Substitutions in a nanobody against a HEPN domain-containing protein

Target, a HEPN domain-containing protein: MIKEFQYYINNNLVRKGSPDKIEAEALIKKAEGRIKFSIKTREINENTAPYIFEDIYECLREASQSLMSLKGYKPYSHEVIISFFKKFCNFEEQDVDTFNRYRILRNKTIYRGERVSSEKCKEALNFLVIFLPKIKKEFILQI

Starting nanobody, numbered sequentially along the chain: EVQLVESGGGLVQAGGSLRLSCVASGIIGEEHMMAWYRQPPGNERDWVATILDETTGYADSVKGRFTVSRDNAKNTLYLQMNSLEPEDTATYYCWDFAHIIWGQGTLVTVSS

In silico complex, binder last:
């Protein structure tokens, strides 16, 4: 399902260029902005959960993609990020798998109209507070 | 610019309790996500706990024993550590998600 990172290079789903610190910083700042201006400004309930979940996912994705930008990789799909984590990062497998499950859920919401319950959104928020600090620590180590 | 100063570490017997404090100065209202890390002697720095408003997360090794909290009026982050074990011996660092400079930390030594 998730392929080795070289597969995505060979199939033009990720492009290698020069490390791009400016883009990486912009992505991490955008992720921070989602926390400040969206995620924490609304109470999670059945009406808000789909939208807050999307912002939680995008926060994690943008922070993750910032790590790719520091190494000069530009992904054309989100599943490349999972493969990047496995090749270049030292995250626990459970955290990577959990992020991948949220990527799959987010795709279902877009392409199949699946709703996100308030309970699922709260689970995603709990994951954000666990995983985002680990991503940010990696960002700091590489800049 | 935010400065973070950790305090409250010390020597404590196994089973004991300590409360660590982290006083933040500067612009605090821009970012509310804060965390505790620890670095055991001779080991890498590990995540311990995170707080975002009322949402908290804990490493499995401390869940149920440690509690992270904050007092916004005092610009202070706390880590209440109960049922301490020798494996909790480490230098403890607080961390502000928006700012990246590690301080000196505060040493916790748990004797058996």
């Amino acid at each position: 399902m998730i392929k080795e990172f070289q597969y995505y290079i060979n199939n033009n789903l990720v492009r290698k260029g020069s490390p791009d610190k400016i883009e990486a910083e912009a992505l991490i700042k955008k992720a921070e902005g989602r926390i400040k201006f969206s995620i924490k400004t609304r109470e999670i309930n059945e009406n808000t959960a789909p939208y807050i979940f999307e912002d939680i996912y995008e926060c994690l994705r943008e922070a993750s993609q910032s790590l790719m930008s520091l190494k000069g990789y530009k992904p054309y799909s989100h599943e490349v990020i999972i493969s990047f984590f496995k090749k270049f990062c030292n995250f626990e497998e459970q955290d990577v798998d959990t992020f991948n499950r949220y990527r799959i859920l987010r795709n279902k919401t877009i392409y199949r109209g699946e709703r996100v319950s308030s309970e699922k959104c709260k689970e995603a928020l709990n994951f954000l507070v666990i995983f985002l600090p680990k991503i940010k620590k990696e960002f700091i180590l590489q800049i | 610019e935010v400065q973070l100063v950790e305090s409250g570490g010390g020597l404590v017997q196994a089973g004991g309790s300590l409360r660590l404090s982290c006083v933040a100065s500067g612009i605090i209202g821009e970012e509310h996500m804060m965390a505790w890390y620890r670095q055991p002697p001779g080991n890498e720095r590990d995540w311990v706990a995170t707080i975002l408003d009322e949402t908290t997360g804990y490493a499995d090794s401390v869940k149920g024993r440690f509690t992270v909290s904050r007092d916004n009026a005092k610009n202070t982050l706390y880590l209440q550590m109960n049922s301490l074990e020798p494996e909790d011996t480490a230098t403890y660092y607080c961390w502000d998600f928006a700012h990246i400079i590690w301080g000196q930390g505060t040493l916790v030594t748990v004797s058996s």

All structures and outcomes here are computed rather than measured, with each substitution judged by how favorable the predicted interface looks.

Round 1. T55L/A98S alters two binder loops. In CDR2, T55 rests against target L125 and V129; in CDR3, A98 only grazes target E32. The variant is predicted to bind far better and becomes the running best. L55 packs on target L125, as binder L52 now does too, while S98 lies against target K36. Leucine plausibly offers the nonpolar L125 a better partner than threonine does, but the substitutions come together, so neither can be credited alone.

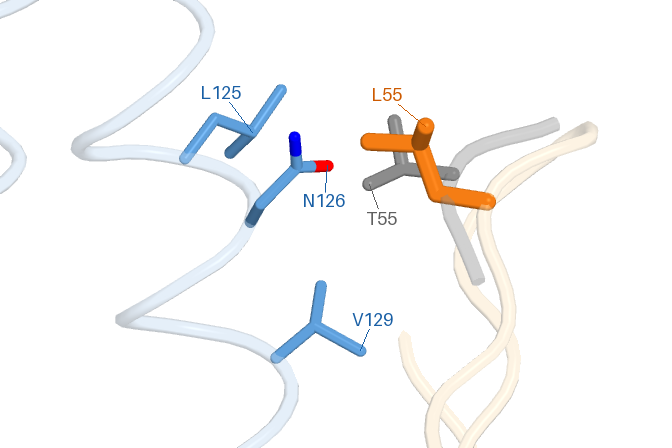
T55L beside target L125, N126 and V129, with the old side chain in gray, the new one in orange and target residues in blue. In every panel, a dashed line is a polar contact in that particular model; the text counts only contacts that most of the models share.

Round 2. I100N replaces a CDR3 isoleucine that, in the running best, packs on target K29. The substitution is expected to hurt greatly. N100 lies against target I140 instead, while binder M33 loses target I35 and binder L52 loses target L125. A polar amide is a poor match for isoleucine, and the distant losses suggest that the whole binder settles differently.

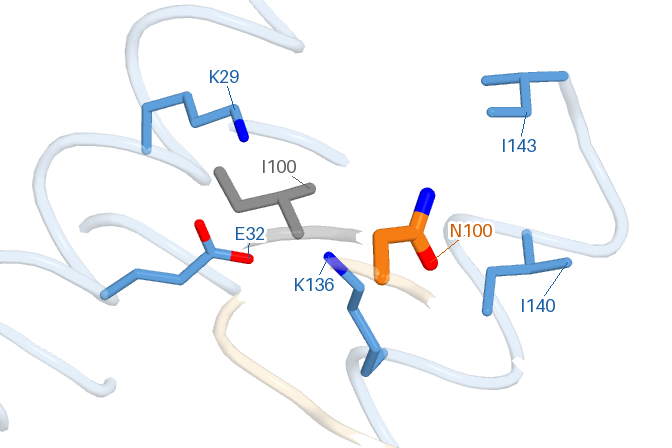
I100N with target K29, E32, K136 and I140.

Round 3. T56L changes a CDR2 threonine that just brushes target V129. The variant underperforms the running best in silico by a wide margin. L56 makes the same faint contact and the rest of the interface is unchanged, so the contacts do not explain the loss.

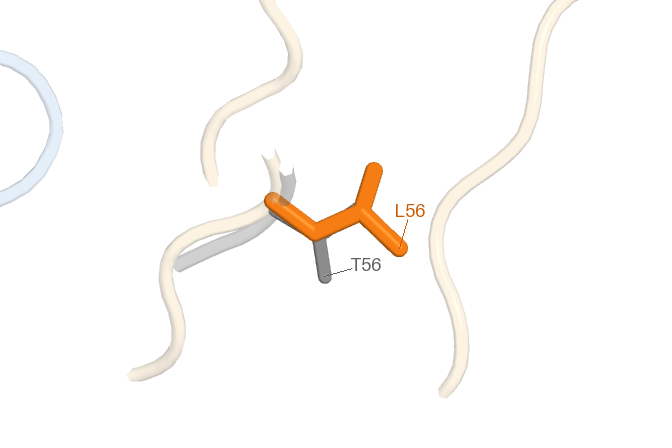
T56L, with no target residue near enough to be drawn.

Round 4. H32M/L52D replaces H32 of CDR1, which lies against target K36 and K40, and L52 of CDR2, which packs on target K40, L125 and V129. This is expected to be a much weaker binder, and no reliable pose emerges. Aspartate might pair with lysine, but it would also put a charge against leucine and valine. That is a plausible cost, although it cannot be separated from the loss of histidine.

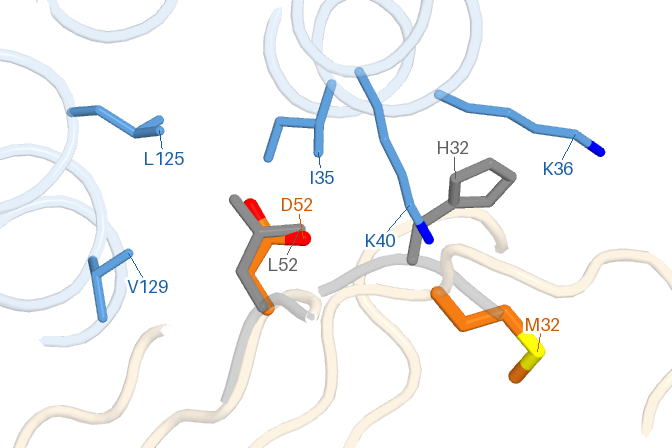
H32M/L52D overlaid on the earlier pose, with target I35, K36, K40, L125 and V129.

Round 5. F97R exchanges a CDR3 phenylalanine that packs on target E32, L132 and P133. The variant is predicted to bind far worse and cannot be placed on the target with confidence. Although E32 offers an opposite charge, L132 and P133 are nonpolar and probably favor a flat aromatic ring over a flexible, charged chain.

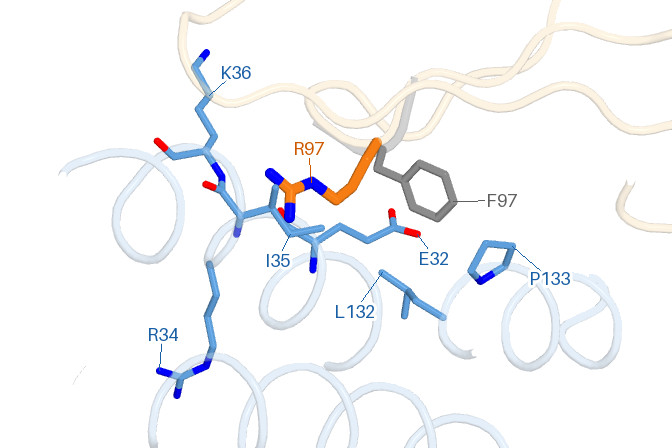
F97R overlaid on the earlier pose, with target E32, I35, K36, L132 and P133.

Round 6. G57K adds a long, positive side chain to CDR2, where glycine lightly touches target V129 and I130. The substitution is expected to hurt severely, and the binding pose becomes uncertain. There may be little room for a side chain here, and these hydrophobic neighbors offer nothing to balance a charge.

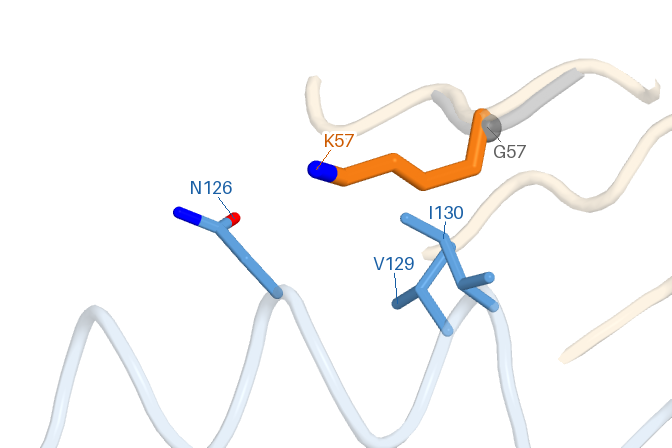
G57K overlaid on the earlier pose, with target N126, V129 and I130.

Round 7. T50I replaces a CDR2 threonine that packs on target V129 and P133 and hydrogen-bonds to the V129 backbone. The variant heavily underperforms in silico, with no dependable pose. Isoleucine keeps the branched shape but is larger and lacks the hydroxyl, so crowding or the lost hydrogen bond could be responsible.

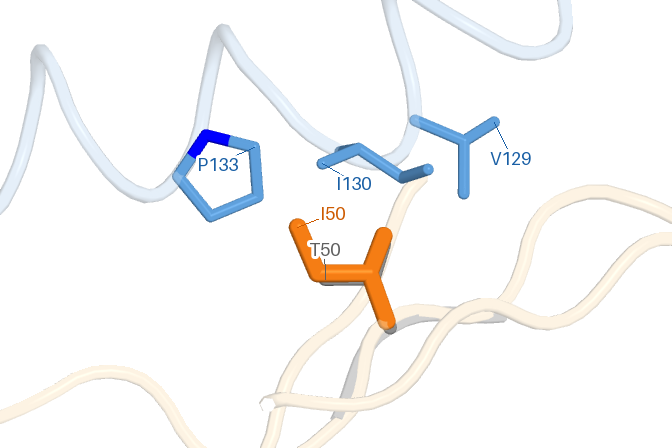
T50I overlaid on the earlier pose, with target V129, I130 and P133.

Round 8. G57D/I101N changes the CDR2 glycine beside target V129 and I130, along with a CDR3 isoleucine that has no lasting target contact. The result is expected to be a far weaker binder, and its placement is unresolved. With round 6, this suggests that position 57 accepts neither charge, perhaps because it needs glycine's small size or flexibility. I101N may also contribute.

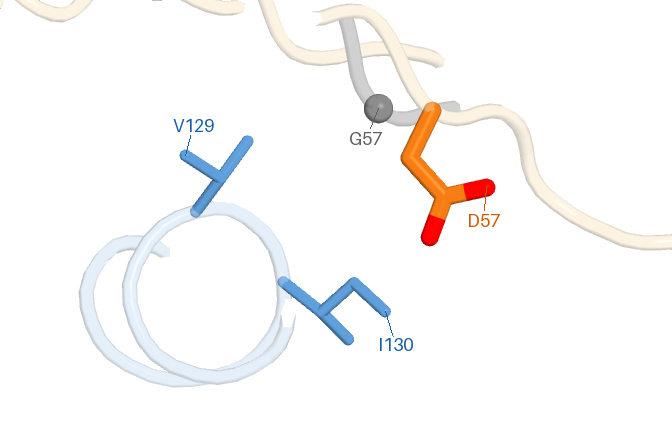
G57D with target V129 and I130.

Round 9. F97I puts a branched aliphatic group in place of the CDR3 ring that lies on target E32, L132 and P133. It is predicted to bind much worse. I97 keeps P133, and both packs on target K136 and forms a backbone hydrogen bond to it, but it no longer reaches E32 or L132. Binder L52 also loses target L125. Since arginine fares badly too, the site probably favors the ring's breadth and shape as well as its hydrophobicity.

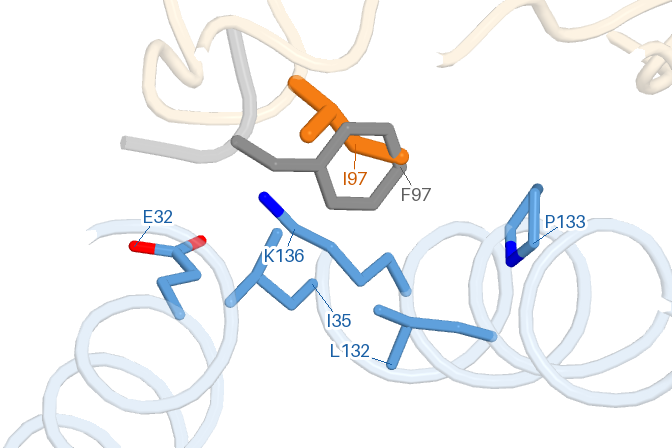
F97I with target E32, I35, L132, P133 and K136.

Round 10. E31L replaces a CDR1 glutamate whose backbone hydrogen-bonds to target K40. The variant underperforms in silico. L31 finds no stable contact, the salt bridge from binder D46 to target K137 disappears, and binder M33 and L52 lose target I35 and L125, respectively. Leucine has the same backbone groups, so the effect is probably indirect: the negative charge may help hold the loop near the target's lysines.

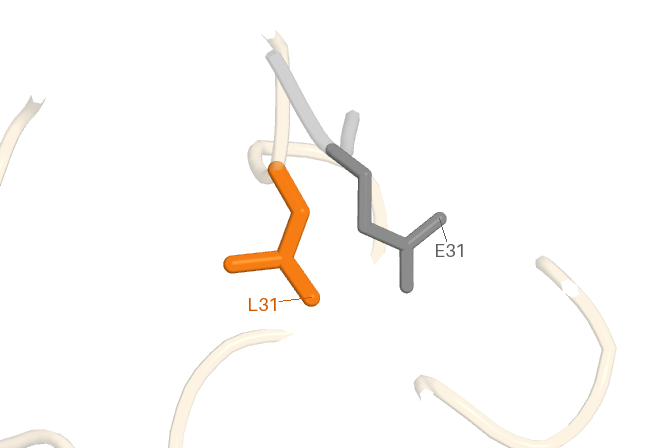
E31L with the earlier binder overlaid on the new pose and no target residue near enough to be drawn.

Round 11. S98F enlarges the CDR3 serine that rests against target K36. The substitution is expected to hurt. F98 packs on target E32 as well as K36, but the D46 salt bridge and the same M33 and L52 contacts are lost as in round 10. A bulky ring among charged residues seems to shift the binder, costing more elsewhere than it gains locally.

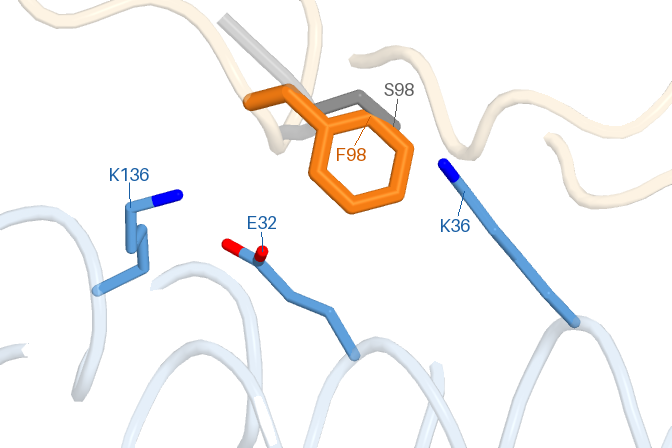
S98F with target E32, K36 and K136, the earlier binder overlaid on the new pose.

Round 12. H99N replaces a CDR3 histidine that skims target K36. The variant is predicted to bind better and becomes the running best, now carrying T55L/A98S/H99N. N99 has no persistent target contact and nothing else changes at the interface, so the contacts leave the gain unexplained.

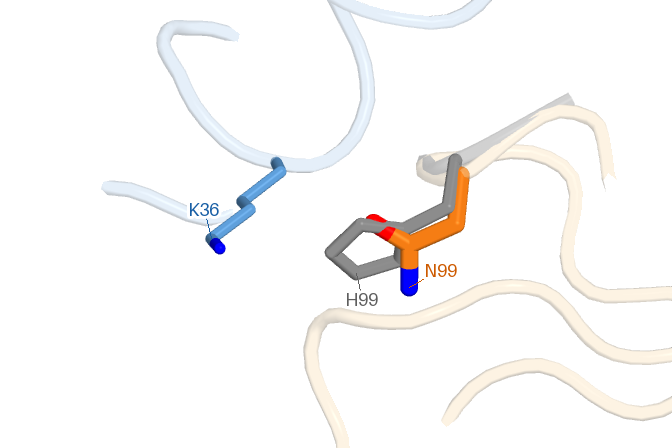
H99N with target K36.

Round 13. T50R introduces a long, charged side chain into CDR2, where threonine packs on target V129 and P133. This is expected to be a much weaker binder, and no trustworthy pose is found. Both isoleucine and arginine are larger than threonine, so limited space against the target helix is the simplest inference.

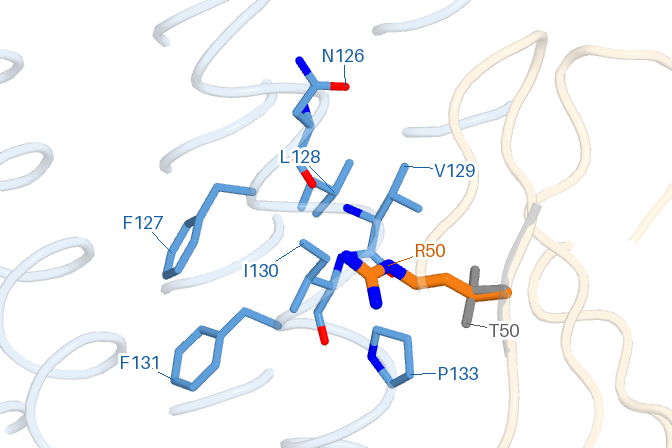
T50R overlaid on the earlier pose, with target N126, V129, I130 and P133.

Round 14. I100S shortens the CDR3 isoleucine that packs on target K29. The variant outperforms the running best in silico and takes its place. S100 hydrogen-bonds to target E32, with no other contacts disturbed. Its small hydroxyl-bearing side chain probably suits this charged patch better than a hydrocarbon does.

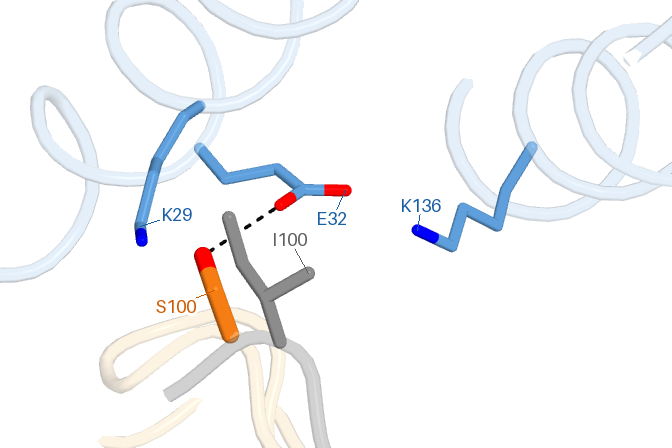
I100S with target K29, E32 and K136.

Round 15. S100N lengthens the CDR3 side chain that hydrogen-bonds to target E32. The variant is predicted to bind far worse, and serine stays. N100 bonds to target K136 instead, and binder L52 trades target L125 for I35. As in round 2, asparagine appears to disturb the pose, so polarity alone is not enough here: the donor's reach and orientation probably matter.

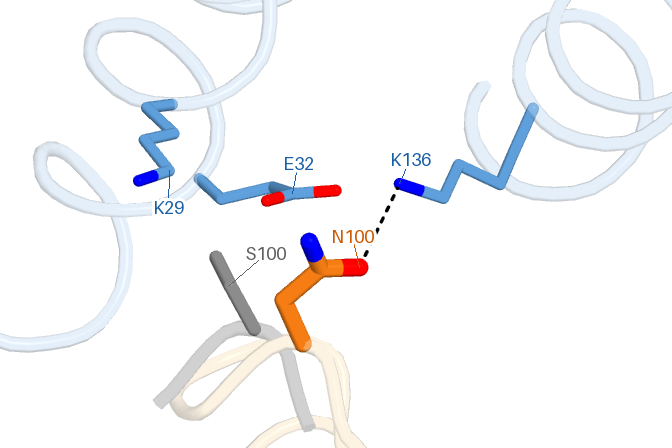
S100N with target K29, E32 and K136.

The best design overall is that of round 14, which carries T55L/A98S/H99N/I100S. It has a confidently modelled interface and is predicted to bind far better than the starting nanobody.

Final sequence: EVQLVESGGGLVQAGGSLRLSCVASGIIGEEHMMAWYRQPPGNERDWVATILDELTGYADSVKGRFTVSRDNAKNTLYLQMNSLEPEDTATYYCWDFSNSIWGQGTLVTVSS

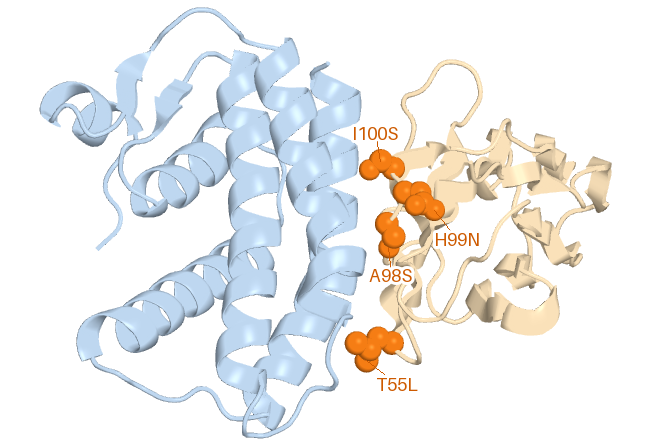
The final complex, with the target in pale blue, the binder in pale orange and side chains that differ from the start as orange spheres.

The predictions favor a binder that covers the target's helical, nonpolar strip of L125, V129, I130, L132 and P133, together with nearby I35. Binder M33, W47, L52, L55 and F97 supply the hydrophobic cover, and the aromatic ring at 97 is preferred to both replacements tried. The contact from binder L52 to target L125 is a useful sign of fit, since every variant that gives it up is predicted to bind worse. Beside the strip, the predictions favor small residues: threonine at binder position 50 and glycine at 57.

Around the charged rim, the favored design has acidic and small polar side chains. Binder D53 and D46 form salt bridges with target K40 and K137, and E31 lies against K40. In CDR3, S98 rests on target K36 and S100 bonds to target E32, while asparagine is preferred to histidine at 99 for reasons that remain unclear. The predictions argue against charges facing the nonpolar strip, added bulk at binder positions 50, 57 and 98, leucine at 31 or 56, and asparagine at 100.